# Designing a helical minibinder against an HxlR family regulator

A phenylalanine was the most distinctive residue of this site, an aromatic ring among the small hydrophobic side chains of a helical surface. Beside that patch, strands and a loop presented several arginines. The target was an HxlR family transcriptional regulator from Actinomycetes, possibly a single domain of it.

Target sequence: MATSVLGKDPRCPVARSLEVLGEKWTILVVREALAGVTRFSDFQQRLGVAKDVLAARLSTLVEFDVLERRSYRAEGERERSEYLLTEAGRDLGVVLASFAQWGDTHRPTGFGPVVEHRERGTNELLHIAFVASDGREVALENVETLSGPGALPAAG

Starting binder, 66 residues: NSLSEEIRELIQEAEEEIYEDPTRFTIIKYIILAEELFDDNDDEDDEDIDLLEELYEFLKEMLEEL

Folding the sequences together gives this model.
Amino acid sequence: MATSVLGKDPRCPVARSLEVLGEKWTILVVREALAGVTRFSDFQQRLGVAKDVLAARLSTLVEFDVLERRSYRAEGERERSEYLLTEAGRDLGVVLASFAQWGDTHRPTGFGPVVEHRERGTNELLHIAFVASDGREVALENVETLSGPGALPAAG
Amino acid sequence: NSLSEEIRELIQEAEEEIYEDPTRFTIIKYIILAEELFDDNDDEDDEDIDLLEELYEFLKEMLEEL
């Protein structure tokens, strides 16, 4: 079972992730949130997307608990909102890093990598990989994808 | 004096979409859009803002009940 069954398997984790992340602007909003953006106007300025599109993407992310909408009101001012990453949202950091790694490798600009991930403190350059329990990196061609306990049982 | 075109359009769109699809997604989307109209129209007259506030409070109440 080397391939996912998109749309035919209601338990497929990739398909379930795409319910949240399956629109281009949704992933790009997450990218900006991981970079520290929290306010609608700042998202809009950075992405250049129409307000109705941005509102829909933010609504999806709030609905699925990737972002938390926190309202506050300073004295004498109208209520304001920030959109803050949840734990589930912060866990998308690895997903976005994987997108960036793939994009820089296979969609190069000619100017080198746009993004680097480095370990805080050591400044060591990092990359995304499969890692075994003993810390060994496992090449993708040696990774086998199998059904786990959450998979639907075979018909019959 | 009439409502601003944007506030009137938002109210109409919210009523139509919520009638057709009363989900958390739709409600949150219109809460977000209402908040942005507050920011864009801080200097508008109180009548426009009052109507937008009514929509905003209705949406928040509806969300709490889902």

All structures here were modelled, and every gain, loss or lack of change was a computational estimate rather than a measurement. The binder laid its second helix across the site, while its third helix reached the target's loop. A script chose the substitutions, and each design was compared with its parent, the best design up to that point.

## The middle of helix 2

The first design changed glutamate 36 to aspartate in the binder's second helix, and predicted binding was unchanged. Glu36 had rested against the target's Phe40. The shorter Asp36 kept that contact and also formed a salt bridge with the target's Lys51. Exposed salt bridges compete with water, which may be why this one brought no advantage. The starting design remained the parent.

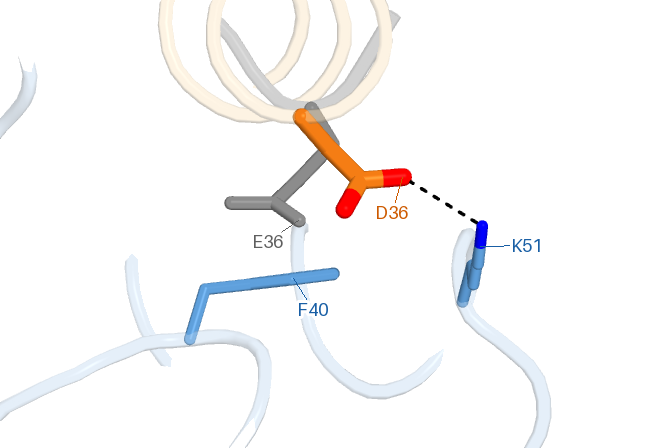
Glutamate 36 to aspartate near Phe40 and Lys51, with the old side chain gray, the new one orange and target residues blue. Each close-up shows one of several predicted models, with close polar atoms joined by dashes; the text counts only contacts that most of the models share.

Isoleucine 32 to valine in helix 2, together with lysine 60 to glutamate in helix 3, was strongly disfavored by the calculation. Ile32 had nestled among the target's Phe40, Ala55, Leu58 and Tyr83, while Lys60 had paired with the target's Glu79. The variant could not be placed reliably. Valine would fill less of the hydrophobic patch, and glutamate would turn attraction into repulsion, but either or both could have caused the loss.

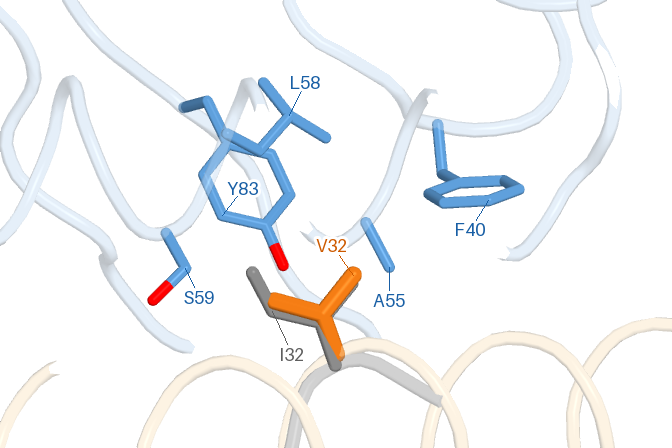
Isoleucine 32 to valine among the target's Phe40, Ala55, Leu58, Ser59 and Tyr83.

With leucine 33 to phenylalanine, also in helix 2, the binder was predicted to bind far more weakly. Leu33 had lain against the target's Ala55, and the new design had no dependable binding arrangement. An alanine lets a partner helix approach closely, so the larger, rigid ring may simply not have fitted.

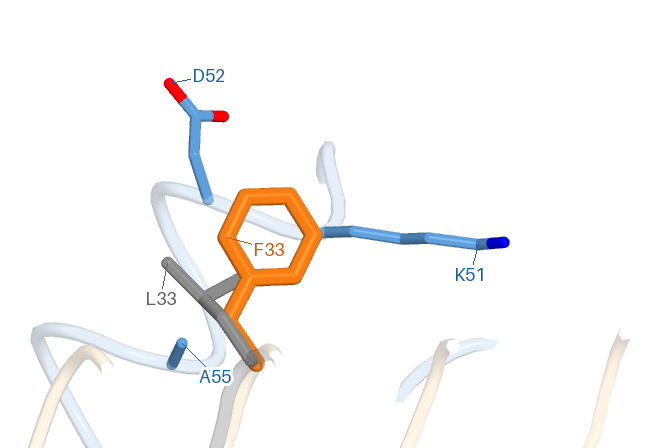
Leucine 33 to phenylalanine beside the target's Lys51, Asp52 and Ala55.

Glutamate 35 to alanine, further along the same helix, scored far below the parent. Glu35 had made a salt bridge with the target's Arg69 and a hydrogen bond to its Ser81, both on strands. Alanine could supply neither, and the modelled complex became uncertain. This lone substitution suggested that the carboxylate was a polar anchor beside the hydrophobic patch.

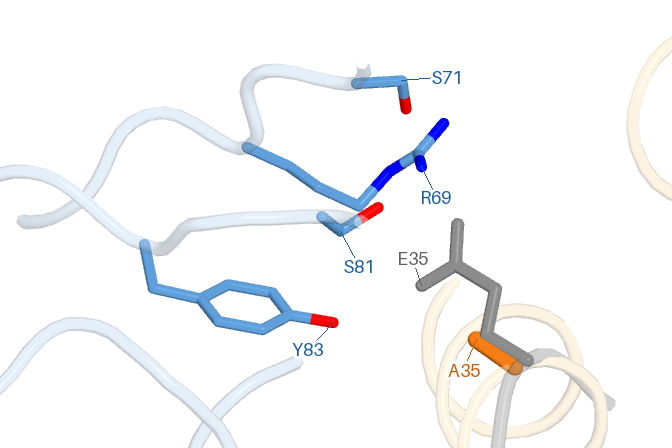
Glutamate 35 to alanine, overlaid on the earlier design's pose, with the target's Arg69, Ser71, Ser81 and Tyr83.

The next design combined isoleucine 32 to tyrosine with phenylalanine 38 to proline, both in helix 2, and predicted binding was reduced. Tyr32 lost the target's Phe40 and reached its Ser59 and Arg69. Pro38 made a backbone hydrogen bond to the target's Arg78, against which Phe38 had rested. The binder shifted: its Glu35 gained contacts, but its Phe25 and Ile28 left the target's Ser59. Tyrosine's bulk or proline's tendency to disrupt helices could explain the shift. The starting design was still the parent.

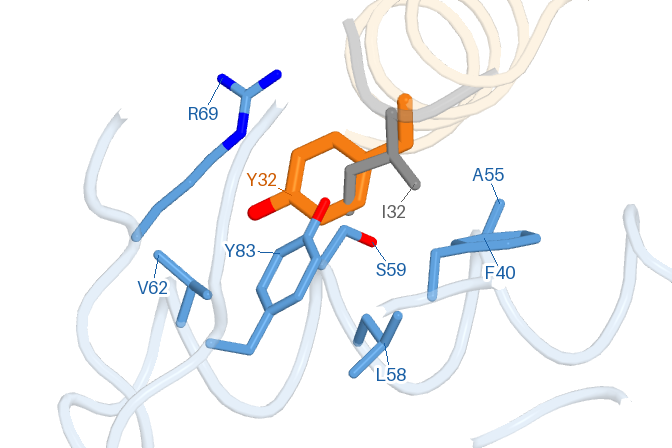
Isoleucine 32 to tyrosine, with target residues including Phe40, Leu58, Ser59, Arg69 and Tyr83.

## Helix 2 along Ser59 and Ala55

Isoleucine 28 to methionine, early in helix 2, improved predicted binding. Ile28 had touched the target's Ser59 and Val62, whereas Met28 touched Ser59 and Arg69. Nearby, the binder's Arg24 gained a salt bridge with the target's Glu63, and its Phe25 met the target's Thr60. The flexible, unbranched methionine may have let this end of the helix settle more closely. This design became the parent.

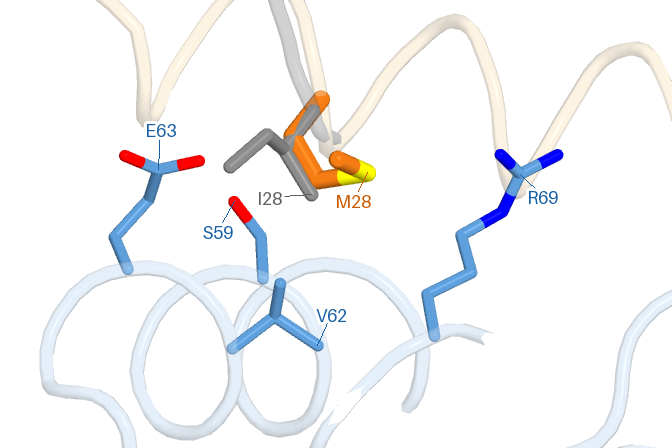
Isoleucine 28 to methionine near the target's Ser59, Val62, Glu63 and Arg69.

Isoleucine 32 to tyrosine, now made alone, was far inferior by the score. The parent's Ile32 contacted the target's Phe40, Ala55, Leu58, Ser59 and Tyr83, but no convincing complex emerged with tyrosine. No proline was involved this time, so the large, hydroxyl-bearing ring itself seemed poorly suited to a space that isoleucine already filled.

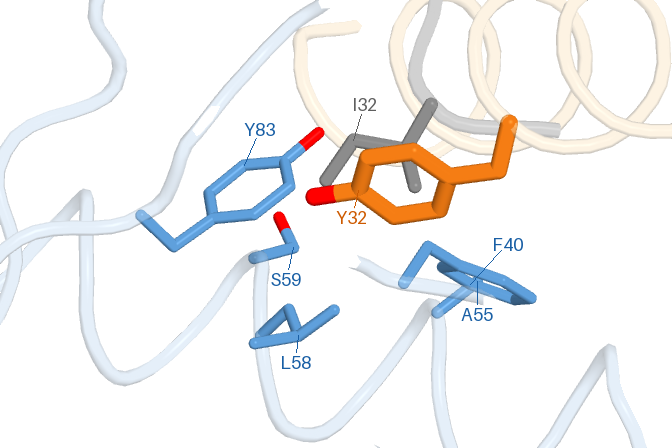
Isoleucine 32 to tyrosine among the target's Phe40, Ala55, Leu58, Ser59 and Tyr83.

Arginine 24 to serine and leucine 33 to lysine, both in helix 2, together reduced predicted binding sharply. Ser24 only grazed the target's Glu63, losing the salt bridge. Leu33 had spanned the target's Lys51, Asp52 and Ala55, of which Lys33 retained only Ala55. New contacts from the binder's Glu35 to the target's Tyr83, and from Glu36 to Lys51, did not compensate. Lost charge pairing and poorer packing were both plausible causes. The Met28 design stayed as parent.

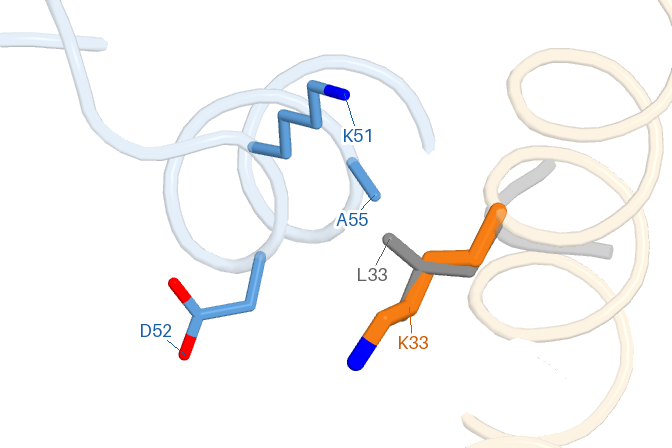
Leucine 33 to lysine beside the target's Lys51, Asp52 and Ala55.

## The Arg78 loop and helix 3

Phenylalanine 38 to methionine, late in helix 2, was favored by the calculation. Like the ring before it, Met38 lay against the target's Arg78, and it added a backbone hydrogen bond to that residue. Meanwhile the binder's Glu53 lost its salt bridge with Arg78. A pliable side chain may have accommodated the arginine better, although this exchange of contacts did not clearly explain the gain. The new parent carried Met28 and Met38.

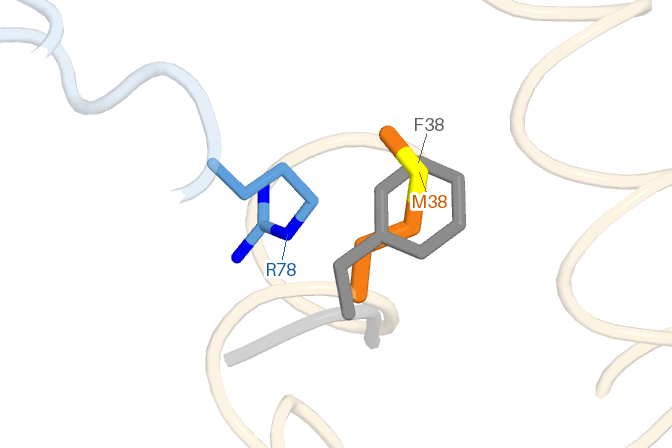
Phenylalanine 38 to methionine next to the target's Arg78.

Tyrosine 56 to lysine, in helix 3, scored about level with the parent. Tyr56 had hydrogen bonded to the target's Arg69 and Glu79 and leaned on the latter. Lys56 gave up these contacts and, along with the binder's Lys60, lay near the like charge of Arg69. The apparently poorer chemistry cost little, suggesting a peripheral position. The substitution was not kept.

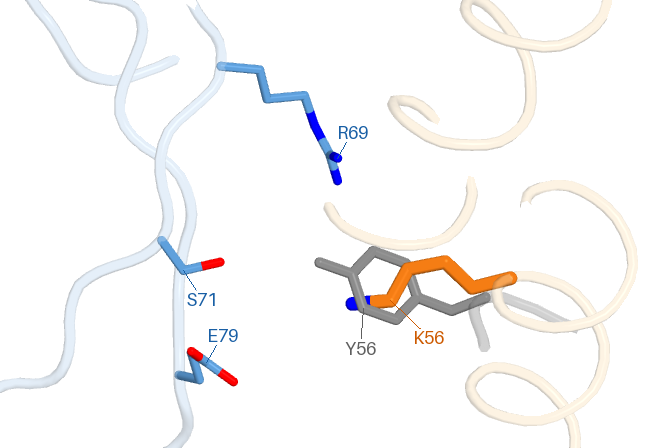
Tyrosine 56 to lysine near the target's Arg69, Ser71 and Glu79.

Aspartate 39 to serine in helix 2, paired with lysine 60 to glutamine in helix 3, also left predicted binding unchanged. Asp39 had formed salt bridges with the target's Arg78 and Arg80. Ser39 instead hydrogen bonded to the backbone of the target's Glu79 and, through its own backbone, to Arg80. Gln60 lost the salt bridge with Glu79, and the binder's Asp42 lost its own with Arg80. These charge pairs appeared dispensable, or replaceable by hydrogen bonds. The parent was retained.

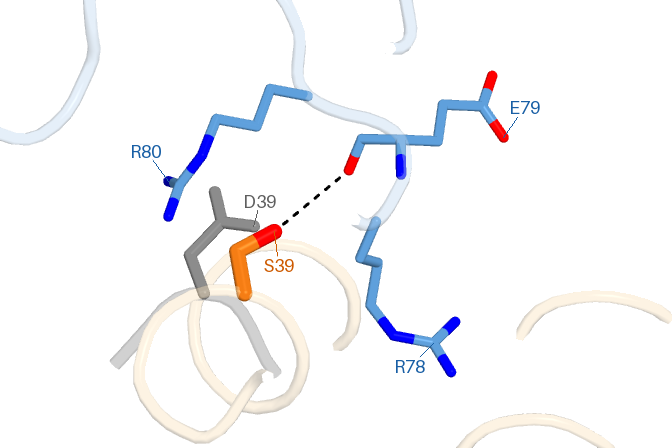
Aspartate 39 to serine beside the target's Arg78, Glu79 and Arg80.

## The surface around Thr60

A design with phenylalanine 25 to isoleucine in helix 2 and tyrosine 56 to lysine in helix 3 was predicted to bind more tightly. Phe25 had covered the target's Ala56, Ser59 and Thr60. Ile25 covered Ser59, Thr60 and Glu63, preserving the backbone hydrogen bond to Ser59, and the binder's Lys29 and Leu33 gained contact with the target's Asp52. Lys56 again sat near the target's Arg69, and helix 3 lost its contacts with Glu79.

Because Lys56 alone had been neutral in the same parent, Ile25 was the likelier source of the gain, perhaps because a compact side chain seated the helix better. Both substitutions joined Met28 and Met38 in the new parent.

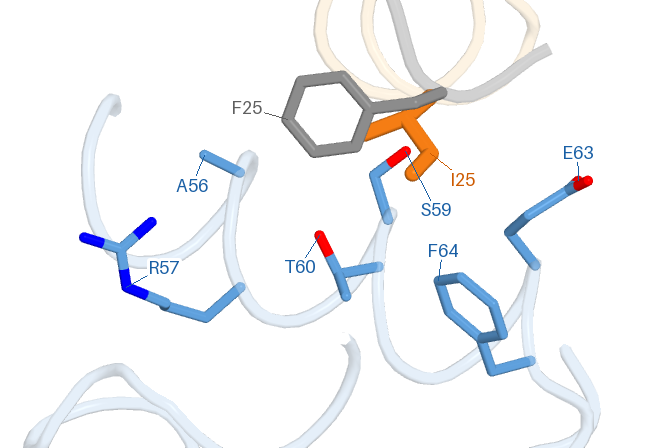
Phenylalanine 25 to isoleucine, with target residues including Ala56, Ser59, Thr60 and Glu63.

## The binder's other helices and the rim near Arg80 and Lys51

Tyrosine 19 to alanine in helix 1, with leucine 55 to threonine in helix 3, made no appreciable difference to predicted binding. Neither position touched the target consistently, before or after. Such substitutions could still affect the binder's own stability, which this comparison did not establish. The parent stayed the same.

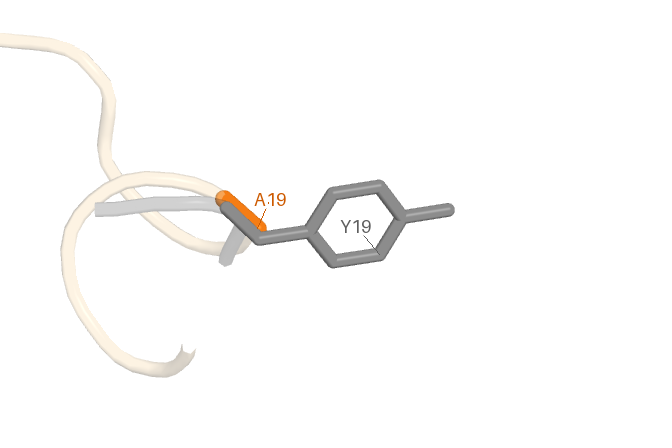
Tyrosine 19 to alanine, with no target residue near enough to be drawn.

The calculation was likewise indifferent to glutamate 36 to alanine in helix 2 combined with aspartate 42 to proline in the following loop. Ala36 still touched the target's Phe40, suggesting that this contact needed only the base of the side chain. Pro42 gave up a salt bridge with the target's Arg80 and merely brushed Arg78. Neither substitution was carried forward.

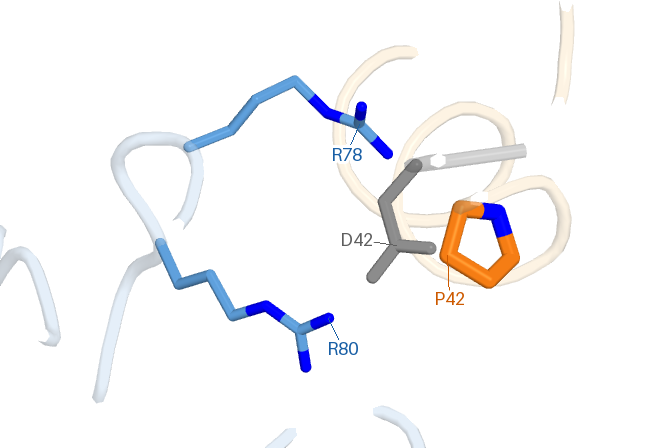
Aspartate 42 to proline near the target's Arg78 and Arg80.

Aspartate 42 to serine, in that loop, scored on a par with the parent and was set aside. The salt bridge to the target's Arg80 again disappeared, and Ser42 scarcely reached Arg78. In helix 3, Lys60 regained its pairing with the target's Glu79, while Glu57 approached the same acid. The rim seemed able to rearrange its charges at little cost.

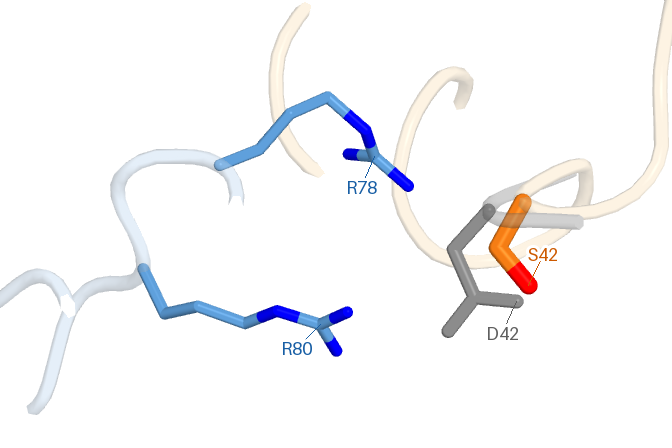
Aspartate 42 to serine near the target's Arg78 and Arg80.

Made alone, aspartate 42 to proline left predicted binding unchanged. Pro42 traded the salt bridge with the target's Arg80 for a backbone hydrogen bond to Arg78, and the binder's Lys29 lost contact with the target's Asp52. Loops often accommodate proline, and this position evidently needed no negative charge. The result also implied that Ala36 had been roughly neutral in the earlier pair. The parent kept its aspartate.

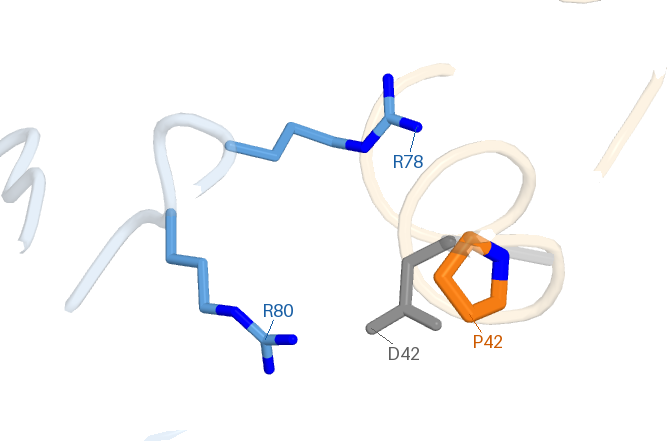
Aspartate 42 to proline as a single substitution, with the target's Arg78 and Arg80.

Aspartate 40 to glutamate, at the end of the binder's helix 2, was neither superior nor inferior by the score. Both acids formed a salt bridge with the target's Lys51, and the longer Glu40 also lay along it. A flexible lysine can probably meet either length, and the substitution was not adopted.

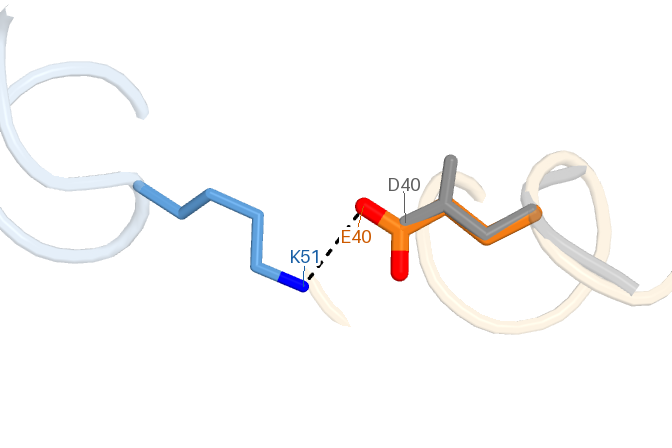
The binder's aspartate 40 to glutamate beside the target's Lys51.

Lysine 56 to aspartate, in helix 3, produced no clear change in predicted binding. It removed a positive charge near the target's Arg69, but Asp56 found no lasting partner, and the binder's Lys60 now lay close to that arginine. One repulsion may have replaced another, though the tolerance of tyrosine, lysine and aspartate more simply suggested a position of little influence.

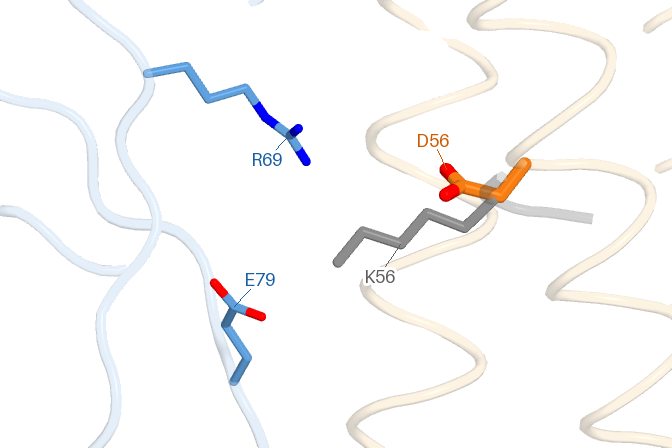
Lysine 56 to aspartate near the target's Arg69 and Glu79.

## What the target wants from a binder

The best design carried phenylalanine 25 to isoleucine, isoleucine 28 to methionine, phenylalanine 38 to methionine and tyrosine 56 to lysine. It scored far above the starting design, and its interface was modelled with confidence.

Final binder: NSLSEEIRELIQEAEEEIYEDPTRITIMKYIILAEELMDDNDDEDDEDIDLLEELKEFLKEMLEEL

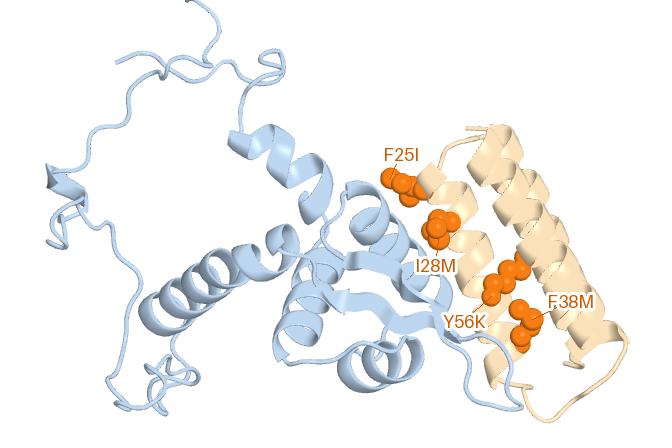
The final complex, with the target pale blue, the binder pale orange and side chains that differ from the start as orange spheres.

The predictions favored an interface carried by helix 2, with moderately sized aliphatic side chains at its center. They favored Ile32 against the target's Phe40, Ala55, Leu58 and Tyr83, and Leu33 over Ala55, with Glu35 as an acidic anchor to the target's Arg69 and Ser81. Met28 and probably Ile25 suited the surface around the target's Ser59. The binder's Arg24 complemented the target's Glu63, although its contribution was never isolated. Methionine was preferred to phenylalanine at binder position 38, even though it was not among the final interface contacts.

The calculations argued against tyrosine at binder position 32, phenylalanine at 33 and removal of the carboxylate at 35. Valine at 32 and lysine at 33 remained suspect, having lost only alongside other substitutions. Binder positions 36, 39, 40, 42 and 56 tolerated the replacements tried, and adjusting charge pairs at this rim brought no predicted gain by itself. The improvements came with better-suited hydrophobic side chains along helix 2.